Scientist: This face of LSm1, a Sm-like protein from Fagales, poses a problem of mixed chemistry: an acidic stretch lies beside strands where basic and hydrophobic side chains mingle. How can an antibody Fv satisfy both?

The target: MSWAGSADMYLCTSLANYLDKKVLLQLRDGRMLIGVLRSFDQFANAVLQGAYERIIVGNLYCDMRLGLYVVRGENILLTGELDLESEEVLPQHMTRVSEPEIKRAQKAEKEAAVLQRSIRKRFDFLDLE

The starting Fv, numbered sequentially along each chain: VH: EVQLQQSGAELVKAGASVKLSCPASGLNFTKSIMHWVKQRPEQGLEWIGRIVPSKGSTKFDPKFQGKATITADTSSNTAYLQLSSLTSEDTAVYYCARSEYGGMDYWGQGTTLTVSS VL: DIQMTQSSSSFSVSLGDRVTITCKATEDIEWRVAWYQQKPGSAPRLLISGVDELQTGVPSRFSGSGSGKDYTLSITSLQTEDVATYYCQQYLRLPRTFGGGTKLEIK

Modelled complex:
């Protein structure tokens, strides 16, 4: 980011375009938050109304309600506007599941990735030439 | 002030078609979803379908497929409902309504359609 | 399609009462419920969206709650202007569907 001020000022300018719109926020901790942007401050701390976290694992997803939620500006990586239709019509290949189900799927995906890295390290030895 | 000023009552013969209008004012039409709802006294409220005026995309309840057509004109901020091959079952009050990201927060006053034999 | 059932078609109530209207969905609708009030001869009016988000201009005696498949609309200290029919609606998935309605009558 280049400009005569701080990164917070650039993010605040960007957020102004999203006031009263349904937005997707990608956070530094990996969370994806969705909600209507109602306000933000000079540090880009944002207030979302009707907020929820969307968790996606493969073709499974779950929305976990947060309600009125404050996001610290330092944690926001990406912002984007969502279409009006996003609440009512989702791609047919996506399957909605419960919170316990999505949490189990997340855990399984994480464990598979760890195993995959372990297997790859062992087979890197076998890929000698 | 937001207003959905629906067209006036219609008396139409069975087998004909009718087109109902819903001009909107005081709202951002291209940032809205426009819905049509049917009400017969004994059946309560029935969702017919909706249009996203900015894209022209429509979705309908399957029971109204082939019966209803929904259009919108962004230059006049007006949504339309056309009903074809009218029967006595189509006699009802028809509402237009707007939503953004949830419930329908603004409603028209309703248009009474009477289908005569 | 998701069906919405309001178990009571009518209530006879007294002024000042606490009234609870229930709505049951055939599937988990994950807070995507709206409540409408309709008075005779008038269009419905949105009271609550997102389970418990009261719309602007709606008196605070109205509240919503619930989760999963089961949702309620509550009215504390019932007023004469609350005589109406109340509908729930799910908006999780198209087609949007309404409950059958619950009519309040003051006696």
């Amino acid at each position: 980011m280049s400009w005569a001020g701080s990164a917070d000022m650039y993010l605040c300018t960007s957020l102004a375009n999203y006031l009263d719109k349904k937005v997707l926020l990608q956070l530094r901790d990996g969370r994806m938050l969705i909600g209507v942007l109602r306000s933000f401050d000079q540090f880009a701390n944002a207030v979302l109304q009707g907020a929820y976290e969307r968790i996606i694992v493969g073709n499974l997803y779950c929305d976990m309600r947060l309600g009125l939620y404050v996001v610290r500006g330092e944690n926001i990586l990406l912002t984007g506007e969502l279409d009006l239709e996003s609440e009512e019509v989702l791609p047919q290949h996506m399957t909605r599941v419960s919170e316990p189900e999505i949490k189990r799927a997340q855990k399984a995906e994480k464990e598979a990735a760890v195993l995959q890295r372990s297997i790859r390290k062992r087979f890197d030895f076998l890929d000698l030439e | 002030e937001v207003q959905l000023q629906q067209s006036g009552a219609e008396l139409v013969k069975a087998g004909a078609s009718v087109k109902l209008s819903c001009p909107a004012s005081g709202l951002n039409f291209t940032k809205s979803i426009m819905h049509w709802v049917k009400q017969r006294p004994e059946q309560g409220l029935e969702w017919i379908g909706r249009i996203v005026p900015s894209k022209g995309s429509t979705k309908f309840d399957p029971k109204f497929q082939g019966k209803a057509t929904i259009t919108a004109d962004t230059s006049s901020n007006t949504a339309y409902l056309q009903l074809s091959s009218l029967t006595s079952e189509d006699t009802a009050v028809y509402y237009c309504a707007r939503s953004e990201y949830g419930g329908m927060d603004y409603w028209g006053q309703g248009t009474t359609l009477t289908v005569s034999s | 399609d998701i069906q919405m059932t309001q178990s009571s078609s009518s209530f006879s109530v007294s002024l000042g009462d606490r009234v609870t209207i229930t709505c049951k969905a055939t599937e988990d609708i994950e807070w995507r419920v709206a409540w409408y009030q309709q008075k005779p001869g008038s269009a419905p009016r949105l009271l609550i969206s997102g389970v418990d988000e009261l719309q602007t201009g709606v008196p605070s005696r109205f509240s919503g709650s619930g989760s999963g498949k089961d949702y309620t609309l509550s009215i504390t200290s019932l007023q004469t202007e609350d005589v109406a029919t109340y509908y729930c609606q799910q908006y999780l998935r198209l087609p949007r569907t309404f409950g059958g309605g619950t009519k309040l009558e003051i006696k």

Colleague: No binder here has been made or tested; structures and binding effects alike are predictions. Initially, heavy R50 and K55 pair with target E88 and D83, while light W31 rests on target Y52 and its neighbors. Our template is always the best design so far.

Scientist: Imagine a mutant differing only by heavy K31N+Y101H. How does its affinity compare?

Colleague: Comparable, by prediction. In CDR-H1, N31 trades a salt bridge with target E81 and like-charge proximity to K21 for a hydrogen bond to D20's backbone. In CDR-H3, H101 still touches target K22 and V36 but loses L84 and the bond to K22's backbone. Gains and losses may cancel, and the template stays.

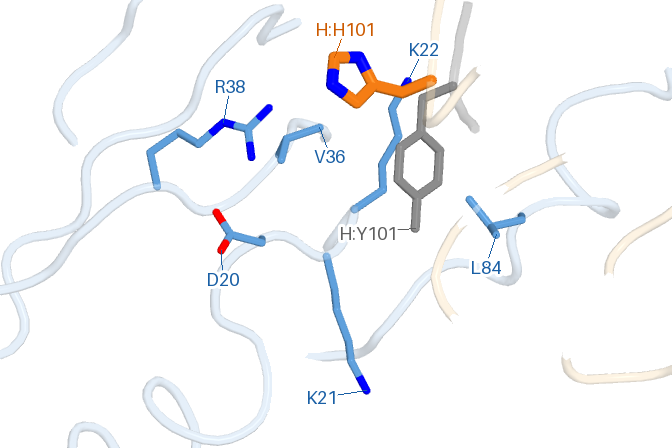
Heavy Y101H near target K22, V36 and L84, with the old side chain gray, the new orange and target residues blue. Here and below, any dashes link polar atoms that lie close in one sampled model; the discussion ignores those that don't recur across predictions.

Scientist: Is heavy H35Y+E100W a tighter or looser binder?

Colleague: Neither; predicted affinity matches the template. Y35 only grazes target E88, and position 100 goes from brushing L84 to brushing R38. The added aromatic bulk finds little to pack against.

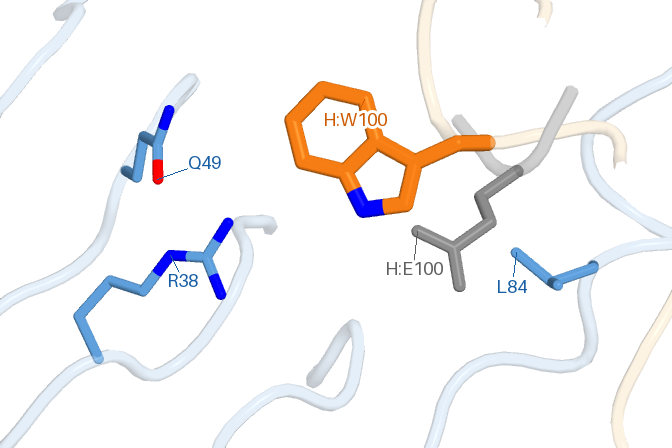
Heavy E100W with target R38, Q49 and L84.

Scientist: Does light D52E+Y91L make it stickier?

Colleague: No, about equally sticky in the model. The longer acid in CDR-L2 loses the salt bridge to target R65, and L91 hardly reaches E87. New bridges from heavy R50 and K55 to target E85 may compensate.

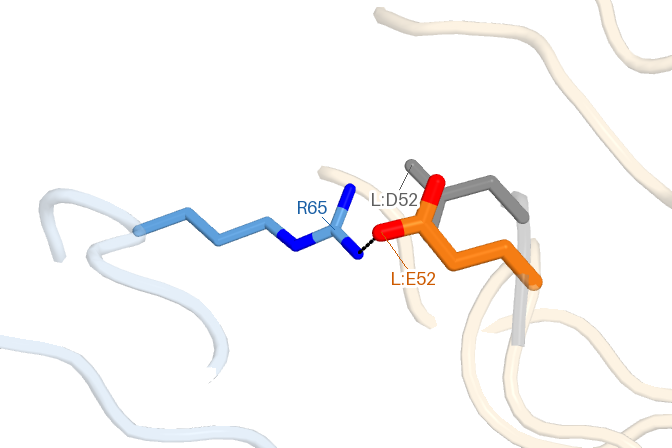
Light D52E with target R65.

Scientist: Would heavy V52F + light E53S help or hurt?

Colleague: Neither, really, as computed. F52 extends valine's CDR-H2 contact with target E85 to L84 and E88, while S53 gives up a faint touch on Q49 and G50. Broader coverage of this largely acidic patch brings no evident gain.

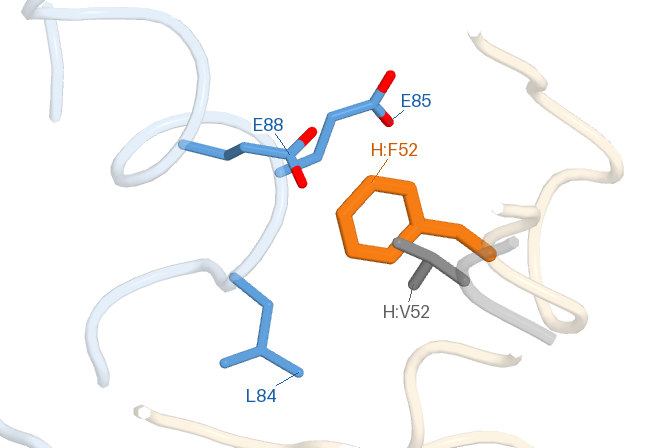
Heavy V52F with target L84, E85 and E88.

Scientist: Say whether light G50W+L94H raises binding.

Colleague: It doesn't; predicted binding is flat. Glycine scarcely met target R65, whereas W50 lies against G50, Y52 and R65, with a backbone hydrogen bond to R65. H94 adds a hydrogen bond to leucine's contact with target E88. However, light W31 loses target Y52 and light R32 its bridge to D63, perhaps offsetting this.

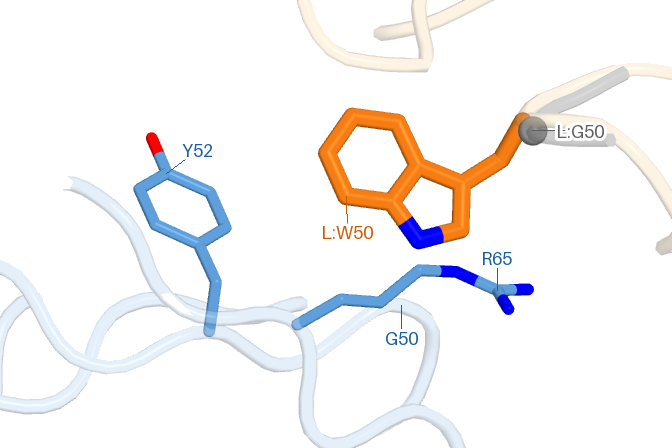
Light G50W with target G50, Y52 and R65.

Scientist: How does affinity compare with heavy R50K+K55R+S57D + light R96K?

Colleague: Lower than the template's, by prediction. Heavy 50 and 55 keep their salt bridges, and light K96 gains one to target E88. But heavy D57 replaces a hydrogen bond to target E85 with a like-charge encounter. Repulsion is a plausible cause, though no substitution is isolated.

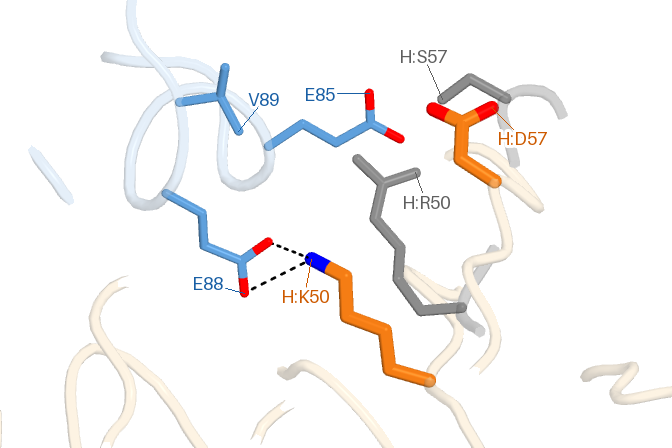
Heavy R50K+S57D with target E85, E88 and V89.

Scientist: Is heavy S32A+I33N + light R32T+R96I tighter or looser?

Colleague: Looser, the model says. Polar N33 largely loses isoleucine's packing on target L84, and light T32 forfeits the bridges to D63 and E87. Heavy A32 and light I96 shed only marginal contacts. The lost packing and charge pairing could both matter.

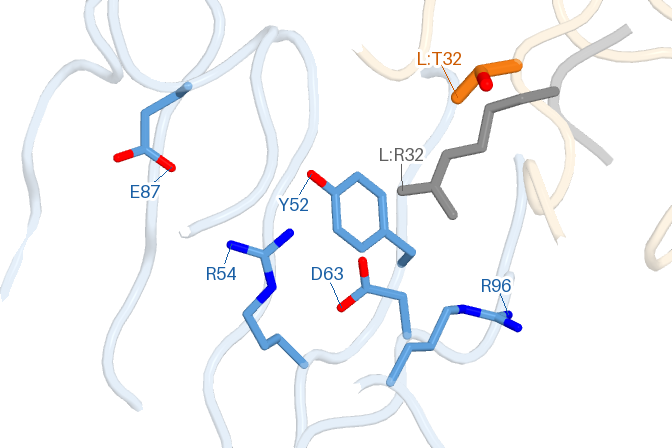
Light R32T with target R54, D63, E87 and R96.

Scientist: Does heavy S32T + light Y91F make it stickier?

Colleague: No, it is expected to be about as sticky. T32 skims target L84 as serine does, and neither ring at light 91 makes steady contact. These conservative substitutions sit at the margins, so the starting design remains the template.

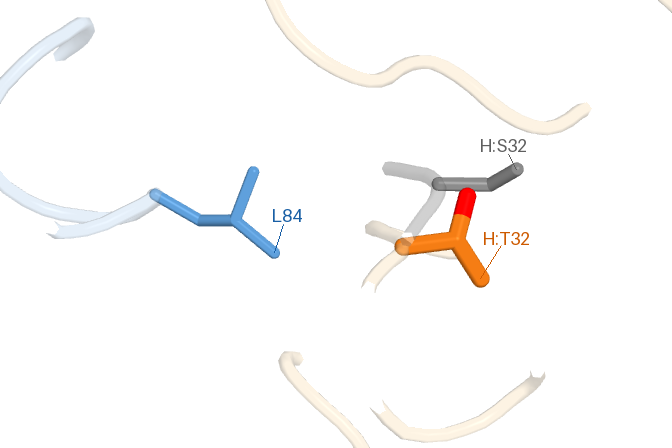
Heavy S32T with target L84.

Scientist: Would heavy E100L + light E30T help or hurt?

Colleague: Help, according to the prediction. L100 packs against target L84, which glutamate only grazed. In CDR-L1, T30 still touches target R96, losing the salt bridge but also an acid's proximity to D63. Better hydrophobic packing and less repulsion may both contribute. This mutant becomes the template.

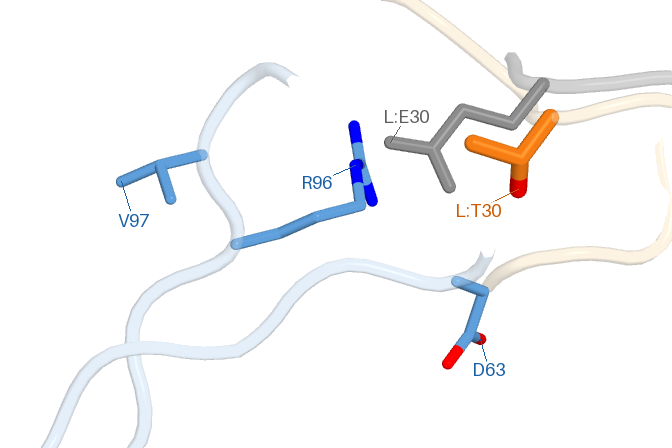
Light E30T with target D63, R96 and V97.

Scientist: Say whether heavy V52K+L100R + light R32W+E53W raises binding.

Colleague: It doesn't; it lowers predicted binding sharply. Heavy R100 abandons target L84 and merely brushes D20 and K21. Light W32 exchanges its bridges to D63 and E87 for packing on Y52 and S86, and heavy K55 loses its bridges to D83 and E85. Heavy K52 gains a bridge to E88, and light W53 shifts its hydrogen bond from target G50 to Q49, but these apparently cannot cover the losses. The template stays.

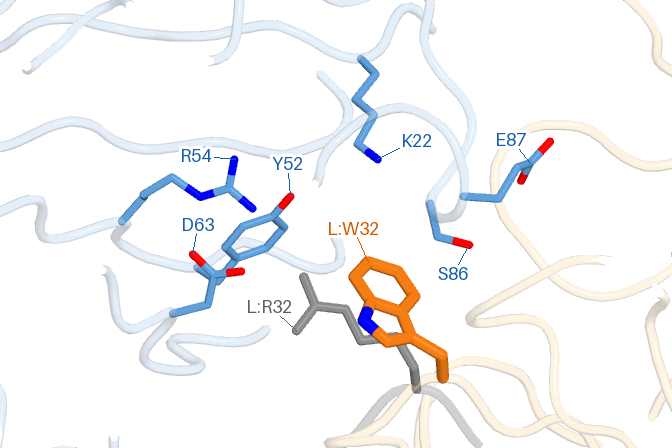
Light R32W with target Y52, D63, S86 and E87.

Scientist: Imagine heavy K31N+Y101H + light T30A+V51I. How does affinity compare?

Colleague: Higher, as modelled, and this becomes the template. N31 again replaces a charge near target K21 with a bond to D20's backbone. H101 leaves K21 and L84, packing on target K22, G35, V36, G50 and Y52 and hydrogen bonding to G50's backbone. Light A30 loosens contact with target R96, and I51, like valine, only grazes R65. The heavy pair was neutral earlier, so histidine's broader fit may depend on the surrounding substitutions.

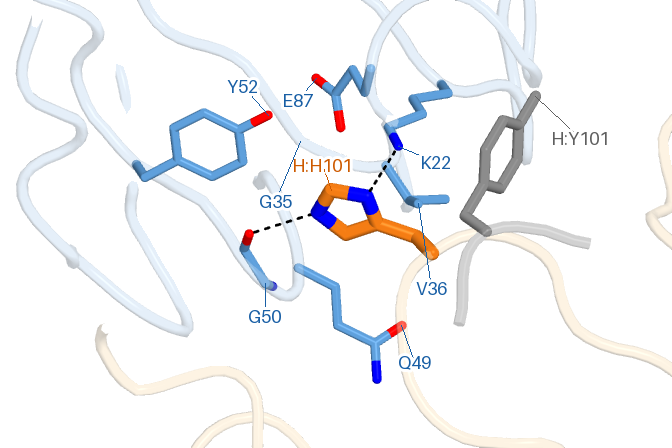
Heavy Y101H with target K22, V36, G50 and Y52.

Scientist: Is light G50R+E53D tighter or looser?

Colleague: Tighter, by prediction, so both substitutions carry forward. Light R50 packs on target G50 and makes a backbone hydrogen bond to R65. The shorter D53 loses glutamate's bond to target G50 and its contact with G67. Tryptophan at light 50 made similar contacts without a gain; arginine may help by sparing light W31's contact with target Y52, though its share is not isolated.

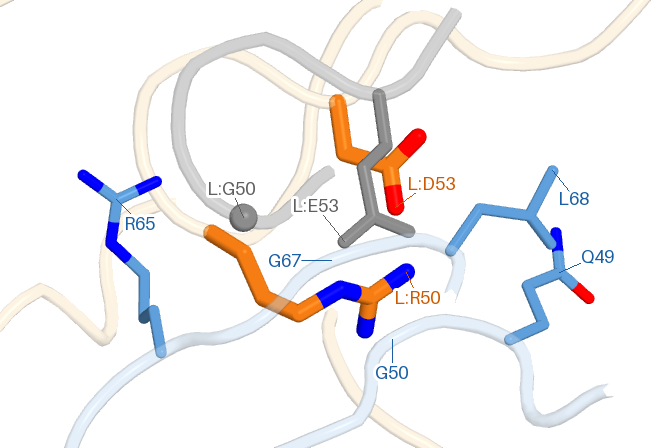
Light G50R+E53D with target G50, R65 and G67.

Scientist: Does heavy S57N + light D53N make it stickier?

Colleague: No, less sticky in the model, and the template stays. N57 keeps the hydrogen bond to target E85, and N53 loses just a faint touch on G50. Elsewhere, heavy N31 slips off target K21 and light W31 stops packing on D63. The substituted residues' own contacts don't explain the decline.

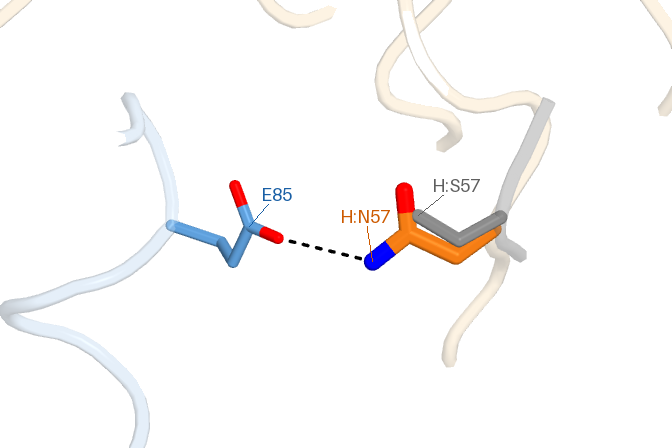
Heavy S57N with target E85.

Scientist: Would heavy H101Y + light I51V help or hurt?

Colleague: Hurt, and the predicted loss is large. Y101 returns to target K21 and L84, giving up Y52 and the bond to G50's backbone. V51 only grazes target R65, against which isoleucine packs in this template. Heavy N31 also loses target D20 and K21. These positions may work together, although the two reversions cannot be separated.

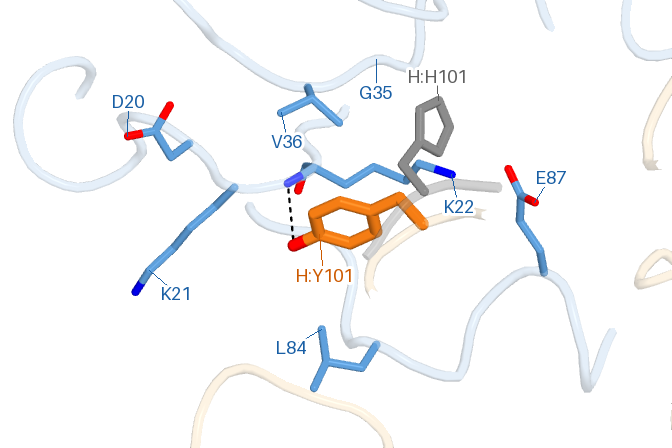
Heavy H101Y with target K21, K22, V36 and L84.

Scientist: Which design is best overall?

Colleague: The one carrying heavy K31N+E100L+Y101H and light E30A+G50R+V51I+E53D. It is predicted to bind far better than the start, with a confidently modelled interface.

Its sequence: VH: EVQLQQSGAELVKAGASVKLSCPASGLNFTNSIMHWVKQRPEQGLEWIGRIVPSKGSTKFDPKFQGKATITADTSSNTAYLQLSSLTSEDTAVYYCARSLHGGMDYWGQGTTLTVSS VL: DIQMTQSSSSFSVSLGDRVTITCKATEDIAWRVAWYQQKPGSAPRLLISRIDDLQTGVPSRFSGSGSGKDYTLSITSLQTEDVATYYCQQYLRLPRTFGGGTKLEIK

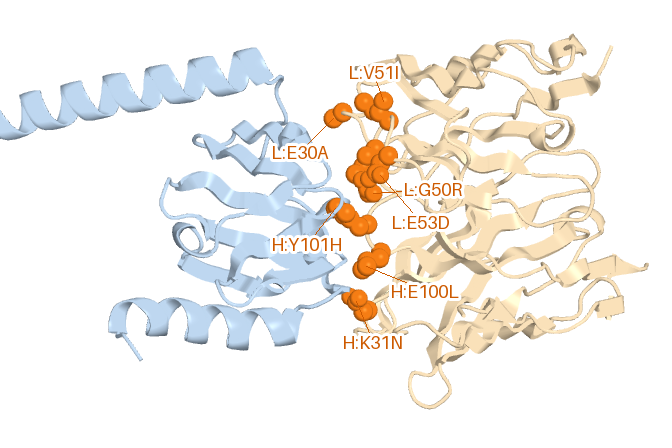
The whole final complex, with the target pale blue, the binder pale orange and side chains that differ from the start as orange spheres.

Scientist: So what does this target want from a binder?

Colleague: Along the target's acidic stretch, the predictions favor basic heavy R50 and K55 opposite E88 and D83, small polar heavy S57 beside E85, and hydrophobic heavy I33 on L84. Over its strands, they favor neutral heavy N31 by D20, aliphatic L100 on V36, and compact H101 reaching G50 and Y52.

On the light chain, they favor aromatic W31 on target Y52, basic R32 opposite D63, a small neutral residue at 30, and R50, I51 and D52 around target R65. They argue against an acid at heavy 57, arginine at heavy 100, replacing light R32, or reverting heavy H101 and light I51 together. Extra aromatic bulk brings no predicted gain, and because substitutions come in groups, each single-position preference remains an inference.